# A minibinder on the helices and loops of a Vibrionaceae helicase

A tryptophan in a loop is the landmark of this site on a Vibrionaceae helicase. Near it lie strands bearing tyrosines and arginines, and beyond those runs a largely greasy helical face. The binder has 79 residues and three helices. Every structure and outcome here is computed, and none rests on a binding measurement.

Target sequence: MIGRKWTFEVGGKTKDELLLKLSENKISFNAYGILLFMSEHFLTNKKPKNVTVVALRVDELGFEAGAIYSDIIDAAISRGLQLCSLELAVSLRLHHLKQQDGNQITVASRAVFDDVNYPNGFYLRANCEELWLRGYRASDDWVWEADSLFAFVEPRA

Starting binder: QKIKEPYEKLIEALMQMLKALKKSLKEEAESSAYDRERGNDPDDSSNVNDLLKKAIKKLQKELRKLKKEEKKAKKEQKQ

In silico complex, binder last:
């Protein structure tokens, strides 16, 4: 499972420090990504912690024809996986600088608002030699394709 | 001394974000479904516009704070 499981540090950096590192690495945001990053609900942890994240395709979660967001999350949680944080997604972006061009990883995050029009979390995109932190909406009126990658926290066994 | 350089980089990063938000607000007003990412189709563009306007105001406030802090740091460096 090369390029689909990462162990890295989350926390111990302020939001300003994260922004500087993102800028230093030429990582771009789309508008939804900016809304998420600038939200008062984007919280950082003072204490660093190592986390393990795994990316699974929607069909690897049992959905050969694709699935809506809530079904994807329910399937991952039933397997003992956990939702990510916004801070974790930024840390993963900074850890995964060699993301292959054309690749997209949706970081499964707990919603910060109950409003379906608000973006739910970040997805990581590499295209045209650019690395992105982009926001996505998690409304259930969208069917995610079977080959879509979703990232979750894998707790220790 | 070294404090000056982080302020300049932070200000530049925030200005780039502000430019991106203003571009998104303009494109949303001129509107095409094409601007929506896969899995990112907003149901009501007026709600997105309100969020974008709030974010723009917050960024402008942060930029003013940083520019003021940079100016203060430059004065202390000269003394």
């Amino acid at each position: 499972m090369i390029g689909r499981k990462w162990t890295f540090e989350v926390g111990g950096k302020t939001k300003d420090e994260l922004l500087l590192k993102l800028s230093e690495n030429k990582i771009s945001f789309n508008a939804y990504g900016i809304l998420l990053f600038m939200s008062e609900h984007f919280l950082t942890n003072k204490k660093p912690k190592n986390v393990t994240v795994v990316a699974l395709r929607v069909d690897e979660l049992g959905f050969e024809a694709g699935a809506i967001y809530s079904d994807i999350i329910d399937a991952a949680i039933s397997r003992g996986l956990q939702l990510c944080s916004l801070e974790l997604a930024v840390s993963l972006r900074l850890h995964h600088l060699k993301q292959q061009d054309g690749n997209q990883i949706t970081v499964a995050s707990r919603a910060v608002f109950d409003d379906v029009n608000y973006p739910n979390g970040f997805y990581l995109r590499a295209n045209c030699e650019e690395l992105w932190l982009r926001g996505y909406r998690a409304s259930d009126d969208w069917v995610w394709e079977a080959d879509s990658l979703f990232a979750f926290v894998e707790p220790r066994a | 001394q070294k404090i000056k350089e982080p302020y300049e980089k932070l200000i530049e990063a925030l200005m780039q974000m502000l430019k991106a938000l203003k571009k998104s607000l303009k494109e949303e007003a001129e509107s095409s479904a094409y601007d929506r990412e896969r899995g990112n189709d907003p149901d009501d563009s007026s709600n997105v516009n309100d969020l974008l306007k709030k974010a723009i105001k917050k960024l402008q406030k942060e930029l003013r704070k940083l520019k003021k802090e940079e100016k203060k740091a430059k004065k202390e460096q000269k003394q």

At the outset, the binder's first and third helices cover the target's Leu19, Leu20, Ile34, Leu35 and Met38. Its second helix brings Arg38 against that tryptophan, the target's Trp142, and a loop follows. Each candidate is made from the best design so far, which I call the parent, and is compared with it.

## The aromatic patch and the helical face

Engineered into the starting design, Glu5 to Arg and Gly39 to Tyr are predicted to tighten binding. Gly39, at the end of the second helix, only grazes the target's Arg137 and Trp142, whereas the tyrosine ring lies against the target's Gln104, Tyr123 and Trp144. In the first helix, Glu5 has no lasting partner, but arginine forms a salt bridge with the target's Asp16. The binder also shifts, pairing its Asp35 with the target's Arg125. Covering an aromatic patch and matching a charge could each help, and this candidate cannot separate them. It becomes the parent.

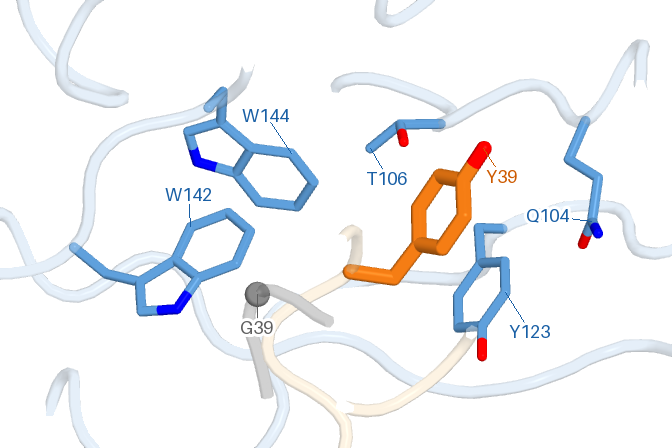
Gly39 to Tyr, with the old residue in gray, the new one in orange and target residues, including Gln104, Tyr123 and Trp144, in blue. Here and below, any dashes link polar atoms that lie close in one sampled model; some don't hold up in repeat predictions, and the text doesn't count them.

Met17 to Val with Asn47 to Tyr should make the binder hold the target far less well. Met17 stretches from the first helix across the target's Leu19, Ile34 and Met38, while the shorter valine reaches only Ile34. In the loop, tyrosine keeps Asn47's hydrogen bond to the backbone of the target's Asn117 but loses the one to Tyr32. Either loss could be responsible, and the parent stays.

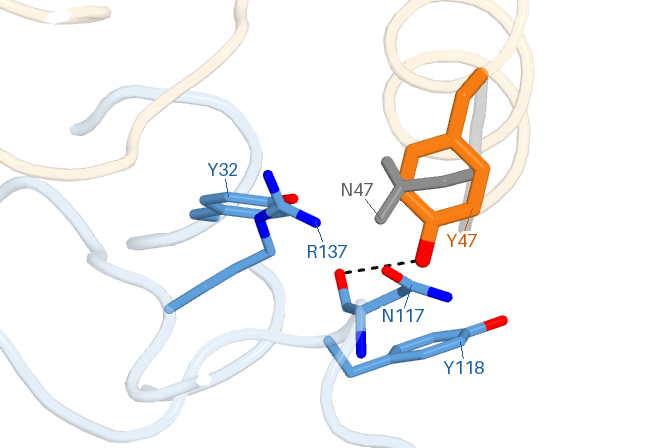
Asn47 to Tyr, beside the target's Tyr32, Asn117 and Tyr118.

Leu14 to Lys likely gives a better binder than the parent. This first-helix leucine rests against the target's Leu19. Lysine preserves that contact and adds a salt bridge to the target's Asp16. It seems well suited to the edge of a greasy patch, where its hydrocarbon stem can serve one neighbour and its charged tip another. Lys14 is carried forward.

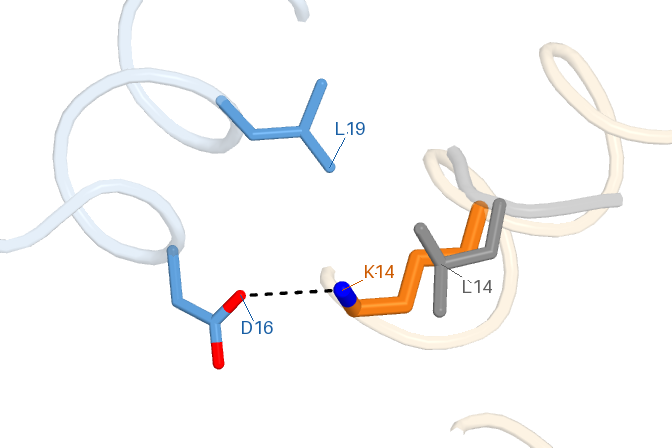
Leu14 to Lys, with the target's Asp16 and Leu19.

## The second helix and its polar neighbours

Carrying Arg38 to Leu and Leu52 to Ile, the binder is probably no stronger or weaker than the parent. Arg38 forms salt bridges with the target's Glu145 and Asp147, and leucine merely leans on Glu145. In the third helix, isoleucine takes over Leu52's contact with the target's Leu35. The salt bridges may be worth little, as is common when water competes for the charges, although the accompanying substitution could mask a cost. Neither is kept.

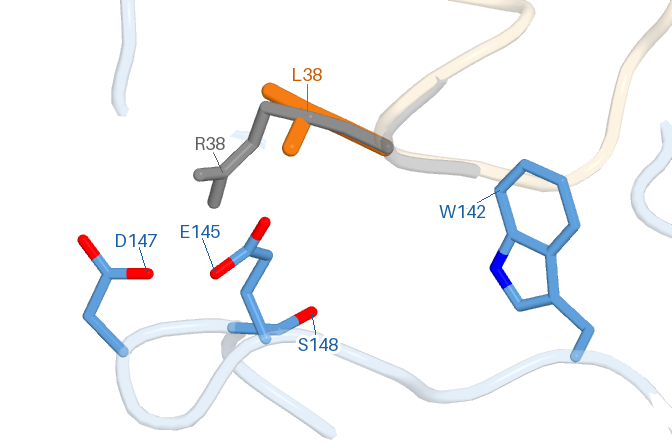
Arg38 to Leu, near the target's Trp142, Glu145 and Asp147.

In this binder, Tyr34 to His is not expected to alter binding. The tyrosine touches the target's Gln104, while the smaller histidine finds no regular partner, and the binder's Arg38 also loses its salt bridge to Glu145. I take these contacts to be peripheral in this parent, which keeps its tyrosine.

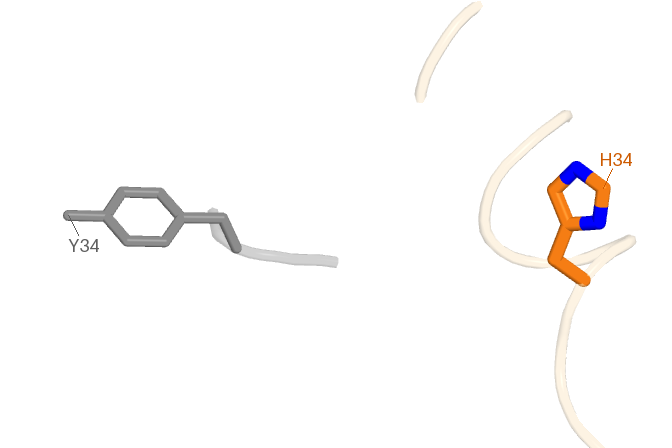
Tyr34 to His, with the old binder laid onto the new pose and no target residue close enough to be drawn.

## The margins of the greasy face

Introduced together, Lys9 to Ile and Leu51 to Arg are predicted to strengthen binding. In the first helix, Lys9 hardly reaches the target's Leu20, whereas isoleucine settles against it, a natural hydrophobic match. In the third helix, Leu51 touches the target's Leu35, Phe113 and Tyr118. Arginine gives up Phe113, keeps the others and forms a salt bridge with the target's Glu40.

The binder's loop also gains contacts, its Asp41 with the target's Gly135 and its Asp43 with Asn30. The improvement cannot be assigned to either substitution from this comparison, and both pass into the new parent.

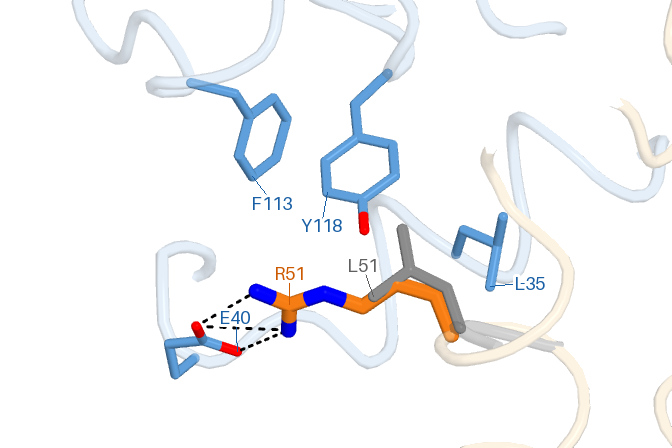
Leu51 to Arg, among the target's Leu35, Glu40, Phe113 and Tyr118.

## The binder's loop and the helix leading into it

Asp41 to Leu makes the binder a far poorer partner in the prediction. This loop aspartate hydrogen-bonds to the target's Asn30 and Tyr123, lies against Gly135 and forms a salt bridge with Arg134. Leucine can make none of the polar interactions and touches the target's Tyr32 instead. The binder's Asp35 also loses its hydrogen bond to Tyr123. The site appears to need a precisely placed carboxylate, and Asp41 stays.

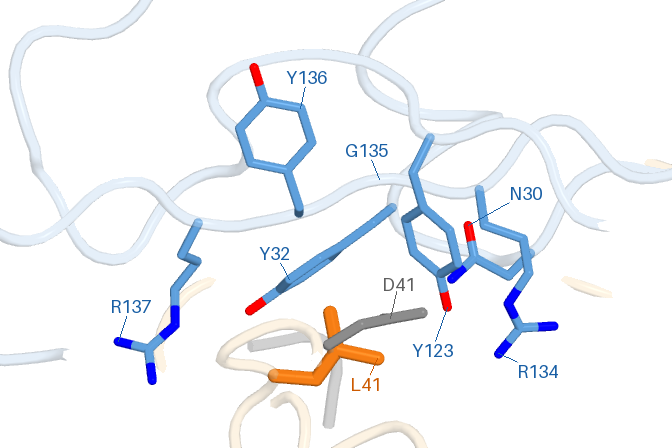
Asp41 to Leu, with the target's Asn30, Tyr32, Tyr123 and Arg134.

Met15 to Gln with Arg36 to Gly likely yields a much weaker binder than the parent. Neither residue at position 15, in the first helix, engages the target, and Arg36 only brushes the target's Trp142, so direct contacts do not explain the result. The pose moves, however, and the binder's Ser31 loses its hydrogen bond to the target's Arg134. Glycine may destabilize the second helix, or Met15 may support the fold. Both substitutions are dropped.

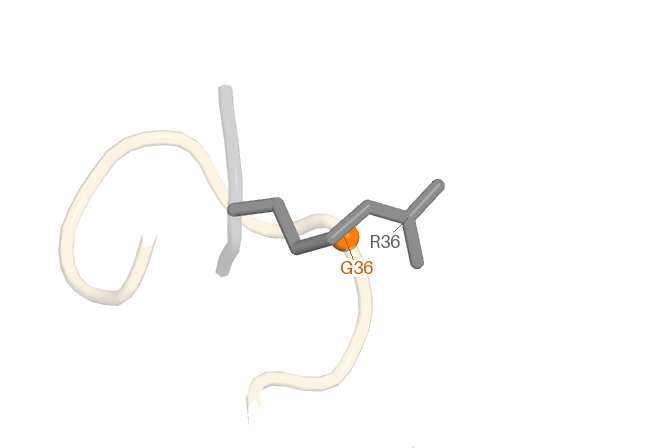
Arg36 to Gly, with no target residue near enough to be drawn.

With Asn40 to Asp and Asp41 to Glu, the binder is probably far weaker than the parent. Asn40 hydrogen-bonds to the backbone of the target's Arg137, partly through its own backbone, and lies against Trp142. Aspartate trades all this for a salt bridge with the target's Arg134. Glu41 loses the polar network of Asp41 and just skims the target's Tyr32 as the binder shifts. Negative charge alone does not seem enough to seat this loop, and the parent stands.

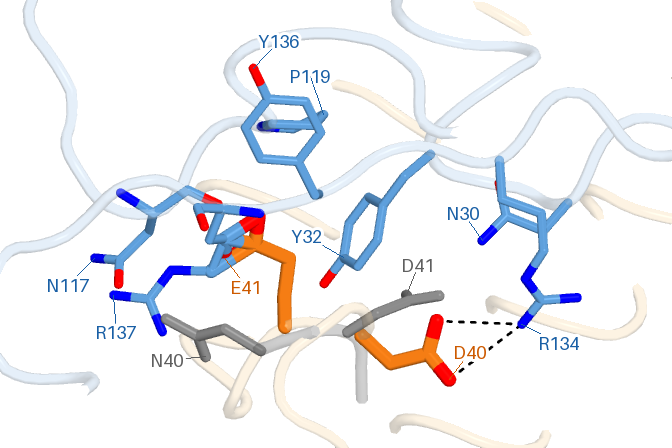
Asn40 to Asp and Asp41 to Glu near the target's Tyr32, Arg134 and Arg137, with the old binder laid onto the new pose.

In this binder, Lys2 to Glu with Tyr39 to Pro is expected to reduce binding sharply. Position 2 makes no persistent contact with either side chain. Proline gives up the tyrosine's hold on the target's Gln104, Tyr123 and Trp144, leaving a glancing touch on Trp142, and the pose changes. I suspect the proline, which removes both the aromatic surface and a backbone NH, but the pair does not isolate it. Neither is retained.

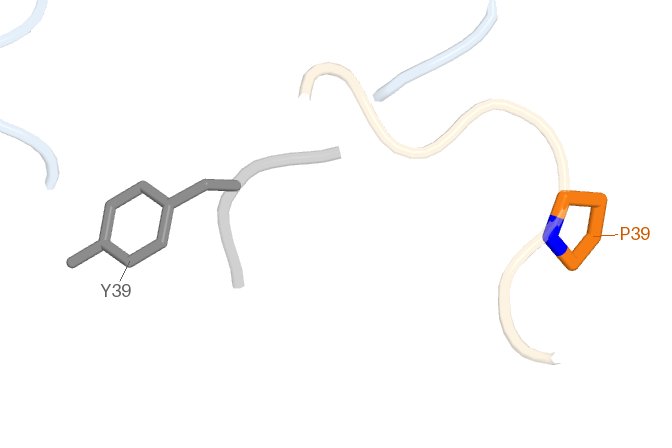
Tyr39 to Pro, with the old binder laid onto the new pose and no target residue within drawing distance.

## Contacts along the target's helices and beside its strands

Built into the parent, Pro6 to Gln and Leu21 to Val are predicted to loosen binding greatly. Both lie in the first helix. Pro6 sits against the target's Leu20, which glutamine does not engage. Leu21 spans the target's Ala31 and Ile34, while valine reaches only Ile34. The binder's Ile9 and Leu10 lose contacts too, and its Glu12 and Ala13 meet Leu20 instead. The helix seems to sit less snugly, so the parent remains.

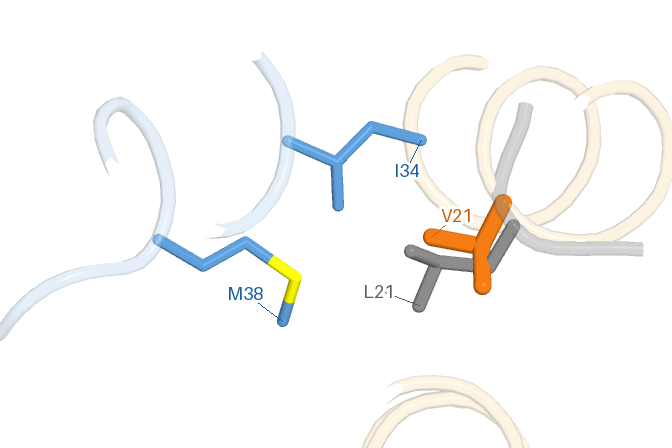
Leu21 to Val near the target's Ile34 and Met38, with the old binder laid onto the new pose.

Asp43 to Pro with Leu59 to Phe should leave the binder much worse at holding the target. Asp43 hydrogen-bonds to the target's Asn30 and to the backbone of Ala31 and Tyr32, much as an aspartate does when capping a helix. Proline offers no such side chain and scarcely meets Tyr32. In the third helix, phenylalanine makes only marginal contact with the target's Met38, where leucine rests comfortably. The binder's Leu10 and Lys14 also leave the target's Leu19. With separate regions disturbed, the blame is uncertain, and both substitutions are set aside.

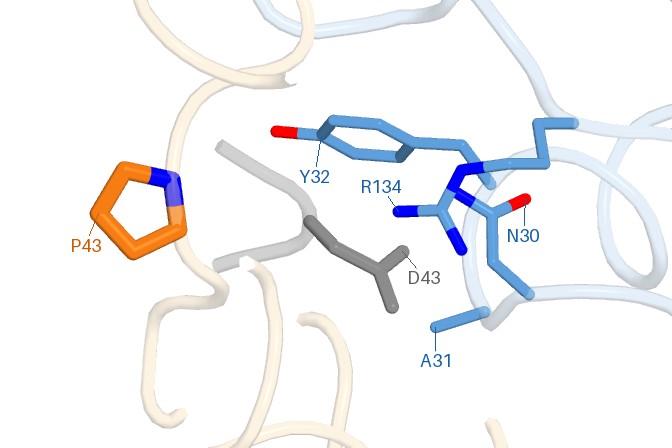
Asp43 to Pro, beside the target's Asn30, Ala31 and Tyr32.

Asp41 to Glu on its own likely gives a far poorer binder than the parent. Glutamate keeps the hydrogen bonds to the target's Asn30 and Tyr123 and the salt bridge to Arg134, but loses touch with Gly135. Nearby, the binder's Ser31 and Asp35 lose contacts with Arg134, and its Tyr34 leaves the target's Arg125. The extra methylene presumably displaces the surroundings. Taken with the leucine result, this suggests that length matters here as well as charge, and aspartate stays.

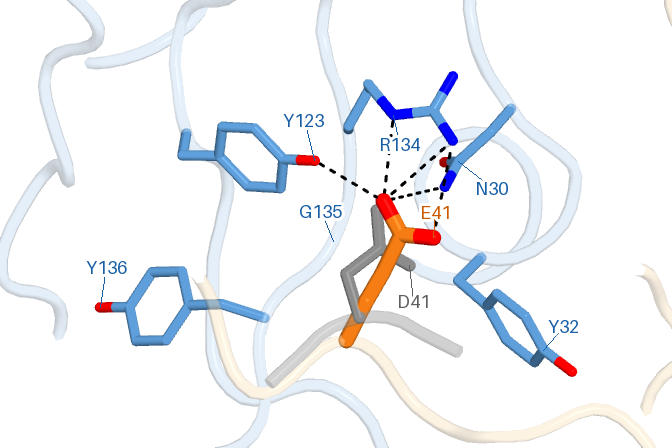
Asp41 to Glu, with the target's Asn30, Tyr123, Arg134 and Gly135.

Carrying Leu59 to Trp, the binder is probably much weaker than the parent. Tryptophan still contacts the target's Met38, but the binder's Met17 loses that same partner, and its Leu10 comes off the target's Leu20. I read this as a bulky ring crowding the first helix, which would also fit the phenylalanine candidate. Leu59 is retained.

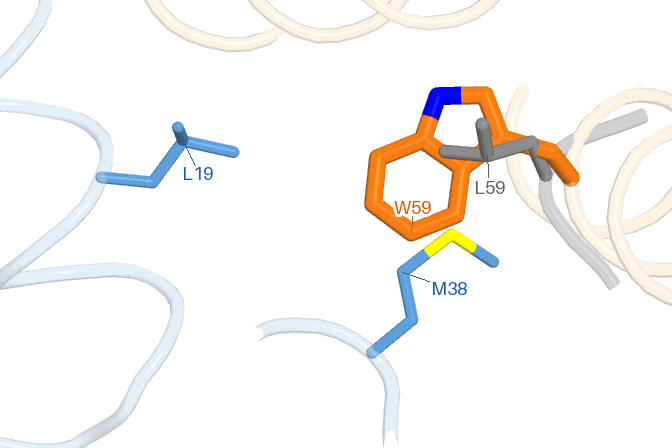
Leu59 to Trp, next to the target's Leu19 and Met38.

## The helix-loop junction and the third helix

In this binder, Tyr39 to Pro alone is expected to weaken binding severely. The contacts with the target's Gln104, Tyr123 and Trp144 vanish, and proline finds no stable replacement. The binder shifts, and its Tyr34 and Asp35 lose contact with the target's Arg125. Proline is therefore enough to account for the earlier result with Lys2 to Glu, though the lost ring and the constrained backbone could both contribute. Tyr39 stays.

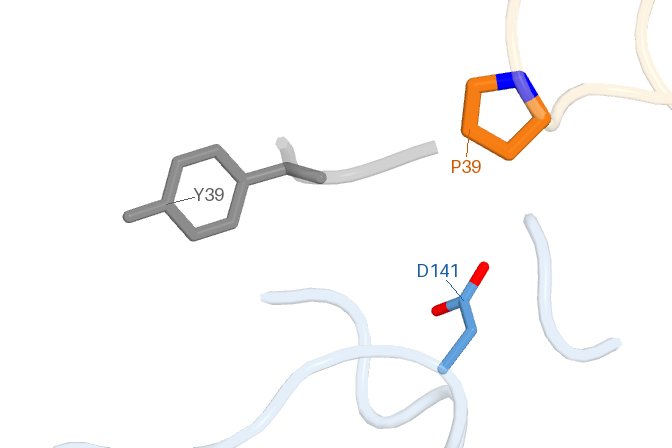
Tyr39 to Pro near the target's Asp141, with the old binder laid onto the new pose.

Placed in the parent, Arg38 to Trp and Asn40 to Asp loosen modelled binding by a wide margin. Arg38 here engages the target's Glu145, Asp147 and Ser148, whereas tryptophan, in a shifted pose, only brushes Tyr32 and Asn117. Asp40 loses the asparagine's hold on the target's Arg137 and Trp142. Aspartate lacks the amide that can donate a hydrogen bond to a backbone carbonyl, which may matter, but it never appears without another substitution. The parent is unchanged.

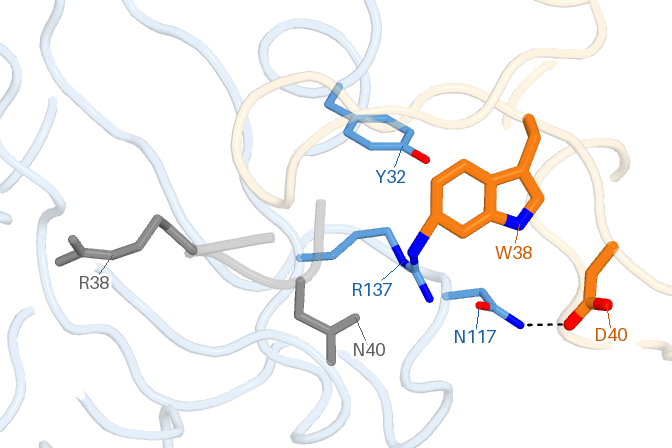
Asn40 to Asp and Arg38 to Trp near the target's Tyr32, Asn117 and Arg137, with the old binder laid onto the new pose.

Arg51 to Ile should make the binder hold the target about as well as before. Isoleucine loses the salt bridge to the target's Glu40, keeps Leu35 and Tyr118, and regains Phe113. Hydrophobic contact apparently does as well as the charge pair here. That hints that Ile9 contributed to the earlier gain, although it is never tested alone. Arg51 remains in the parent.

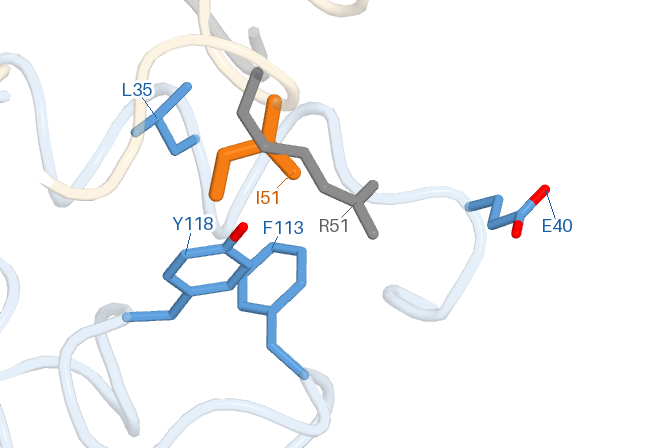
Arg51 to Ile, among the target's Leu35, Glu40, Phe113 and Tyr118.

Arg38 to Ser with Asp41 to Met is likely far worse for binding than the parent's pair. Serine makes none of the arginine's contacts with the target's Glu145, Asp147 and Ser148. Methionine, like leucine before it, abandons the target's Asn30, Tyr123 and Arg134 for Tyr32. Since replacing Asp41 alone is so costly, this result says little about Ser38. Neither substitution is kept.

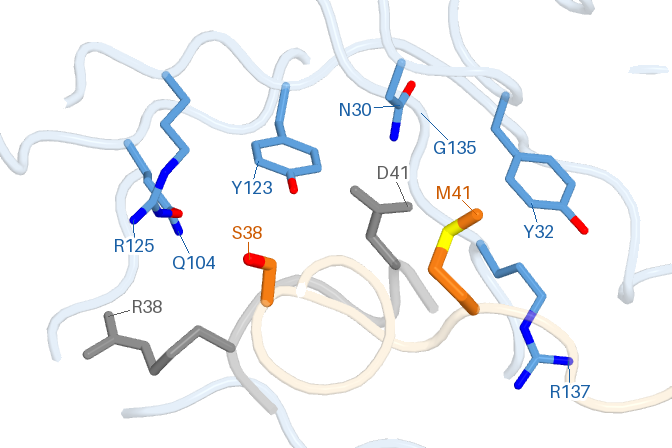
Asp41 to Met and Arg38 to Ser, with the target's Asn30, Tyr32, Tyr123 and Arg137.

## The assembled interface

The best design carries Glu5 to Arg, Lys9 to Ile, Leu14 to Lys, Gly39 to Tyr and Leu51 to Arg. It is predicted to bind far better than the starting design, with a confidently modelled interface.

Final binder: QKIKRPYEILIEAKMQMLKALKKSLKEEAESSAYDRERYNDPDDSSNVNDRLKKAIKKLQKELRKLKKEEKKAKKEQKQ

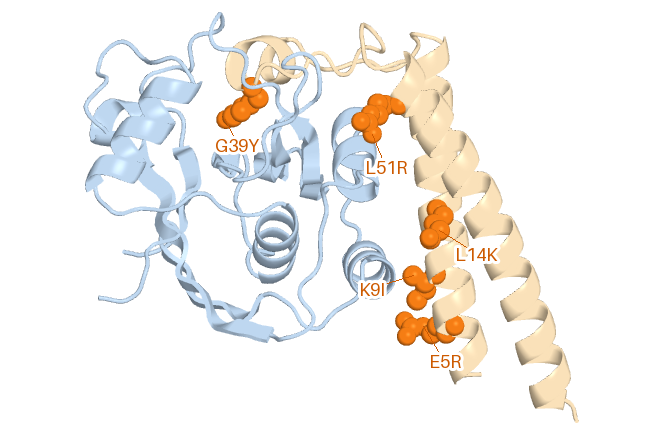
The whole final complex, with the target in pale blue, the binder in pale orange and the side chains that differ from the start as orange spheres.

## What this target wants

Beside the target's strands, the predictions favor an exact polar fit. The clearest requirement is aspartate at binder position 41, facing the target's Asn30, Tyr123 and Arg134. Binder Tyr39 supplies a ring for the patch around the target's Tyr123 and Trp144. Binder Asn40 and Asp43 hydrogen-bond to the target's backbone and look worth keeping, though each is only changed as part of a pair. Binder Asp35 pairs with the target's Arg125 and Arg134, but is never varied.

On the helical face, the predictions favor fitted aliphatic side chains: binder Pro6, Ile9, Leu10, Met17, Leu21 and Leu59, over the target's Leu19, Leu20, Ile34 and Met38. Lysine at binder position 14 serves both the target's Leu19 and Asp16. Arg5's salt bridge is absent from the final model, so its value is uncertain. There is more freedom at binder positions 34 (tyrosine or histidine) and 51 (arginine or isoleucine), and apparently for Leu38 with Ile52.

The predictions argue against longer or nonpolar residues at binder position 41, proline at 39 and large aromatics at 59. Less directly, they discourage shortening Met17 or Leu21 and putting glycine into the second helix.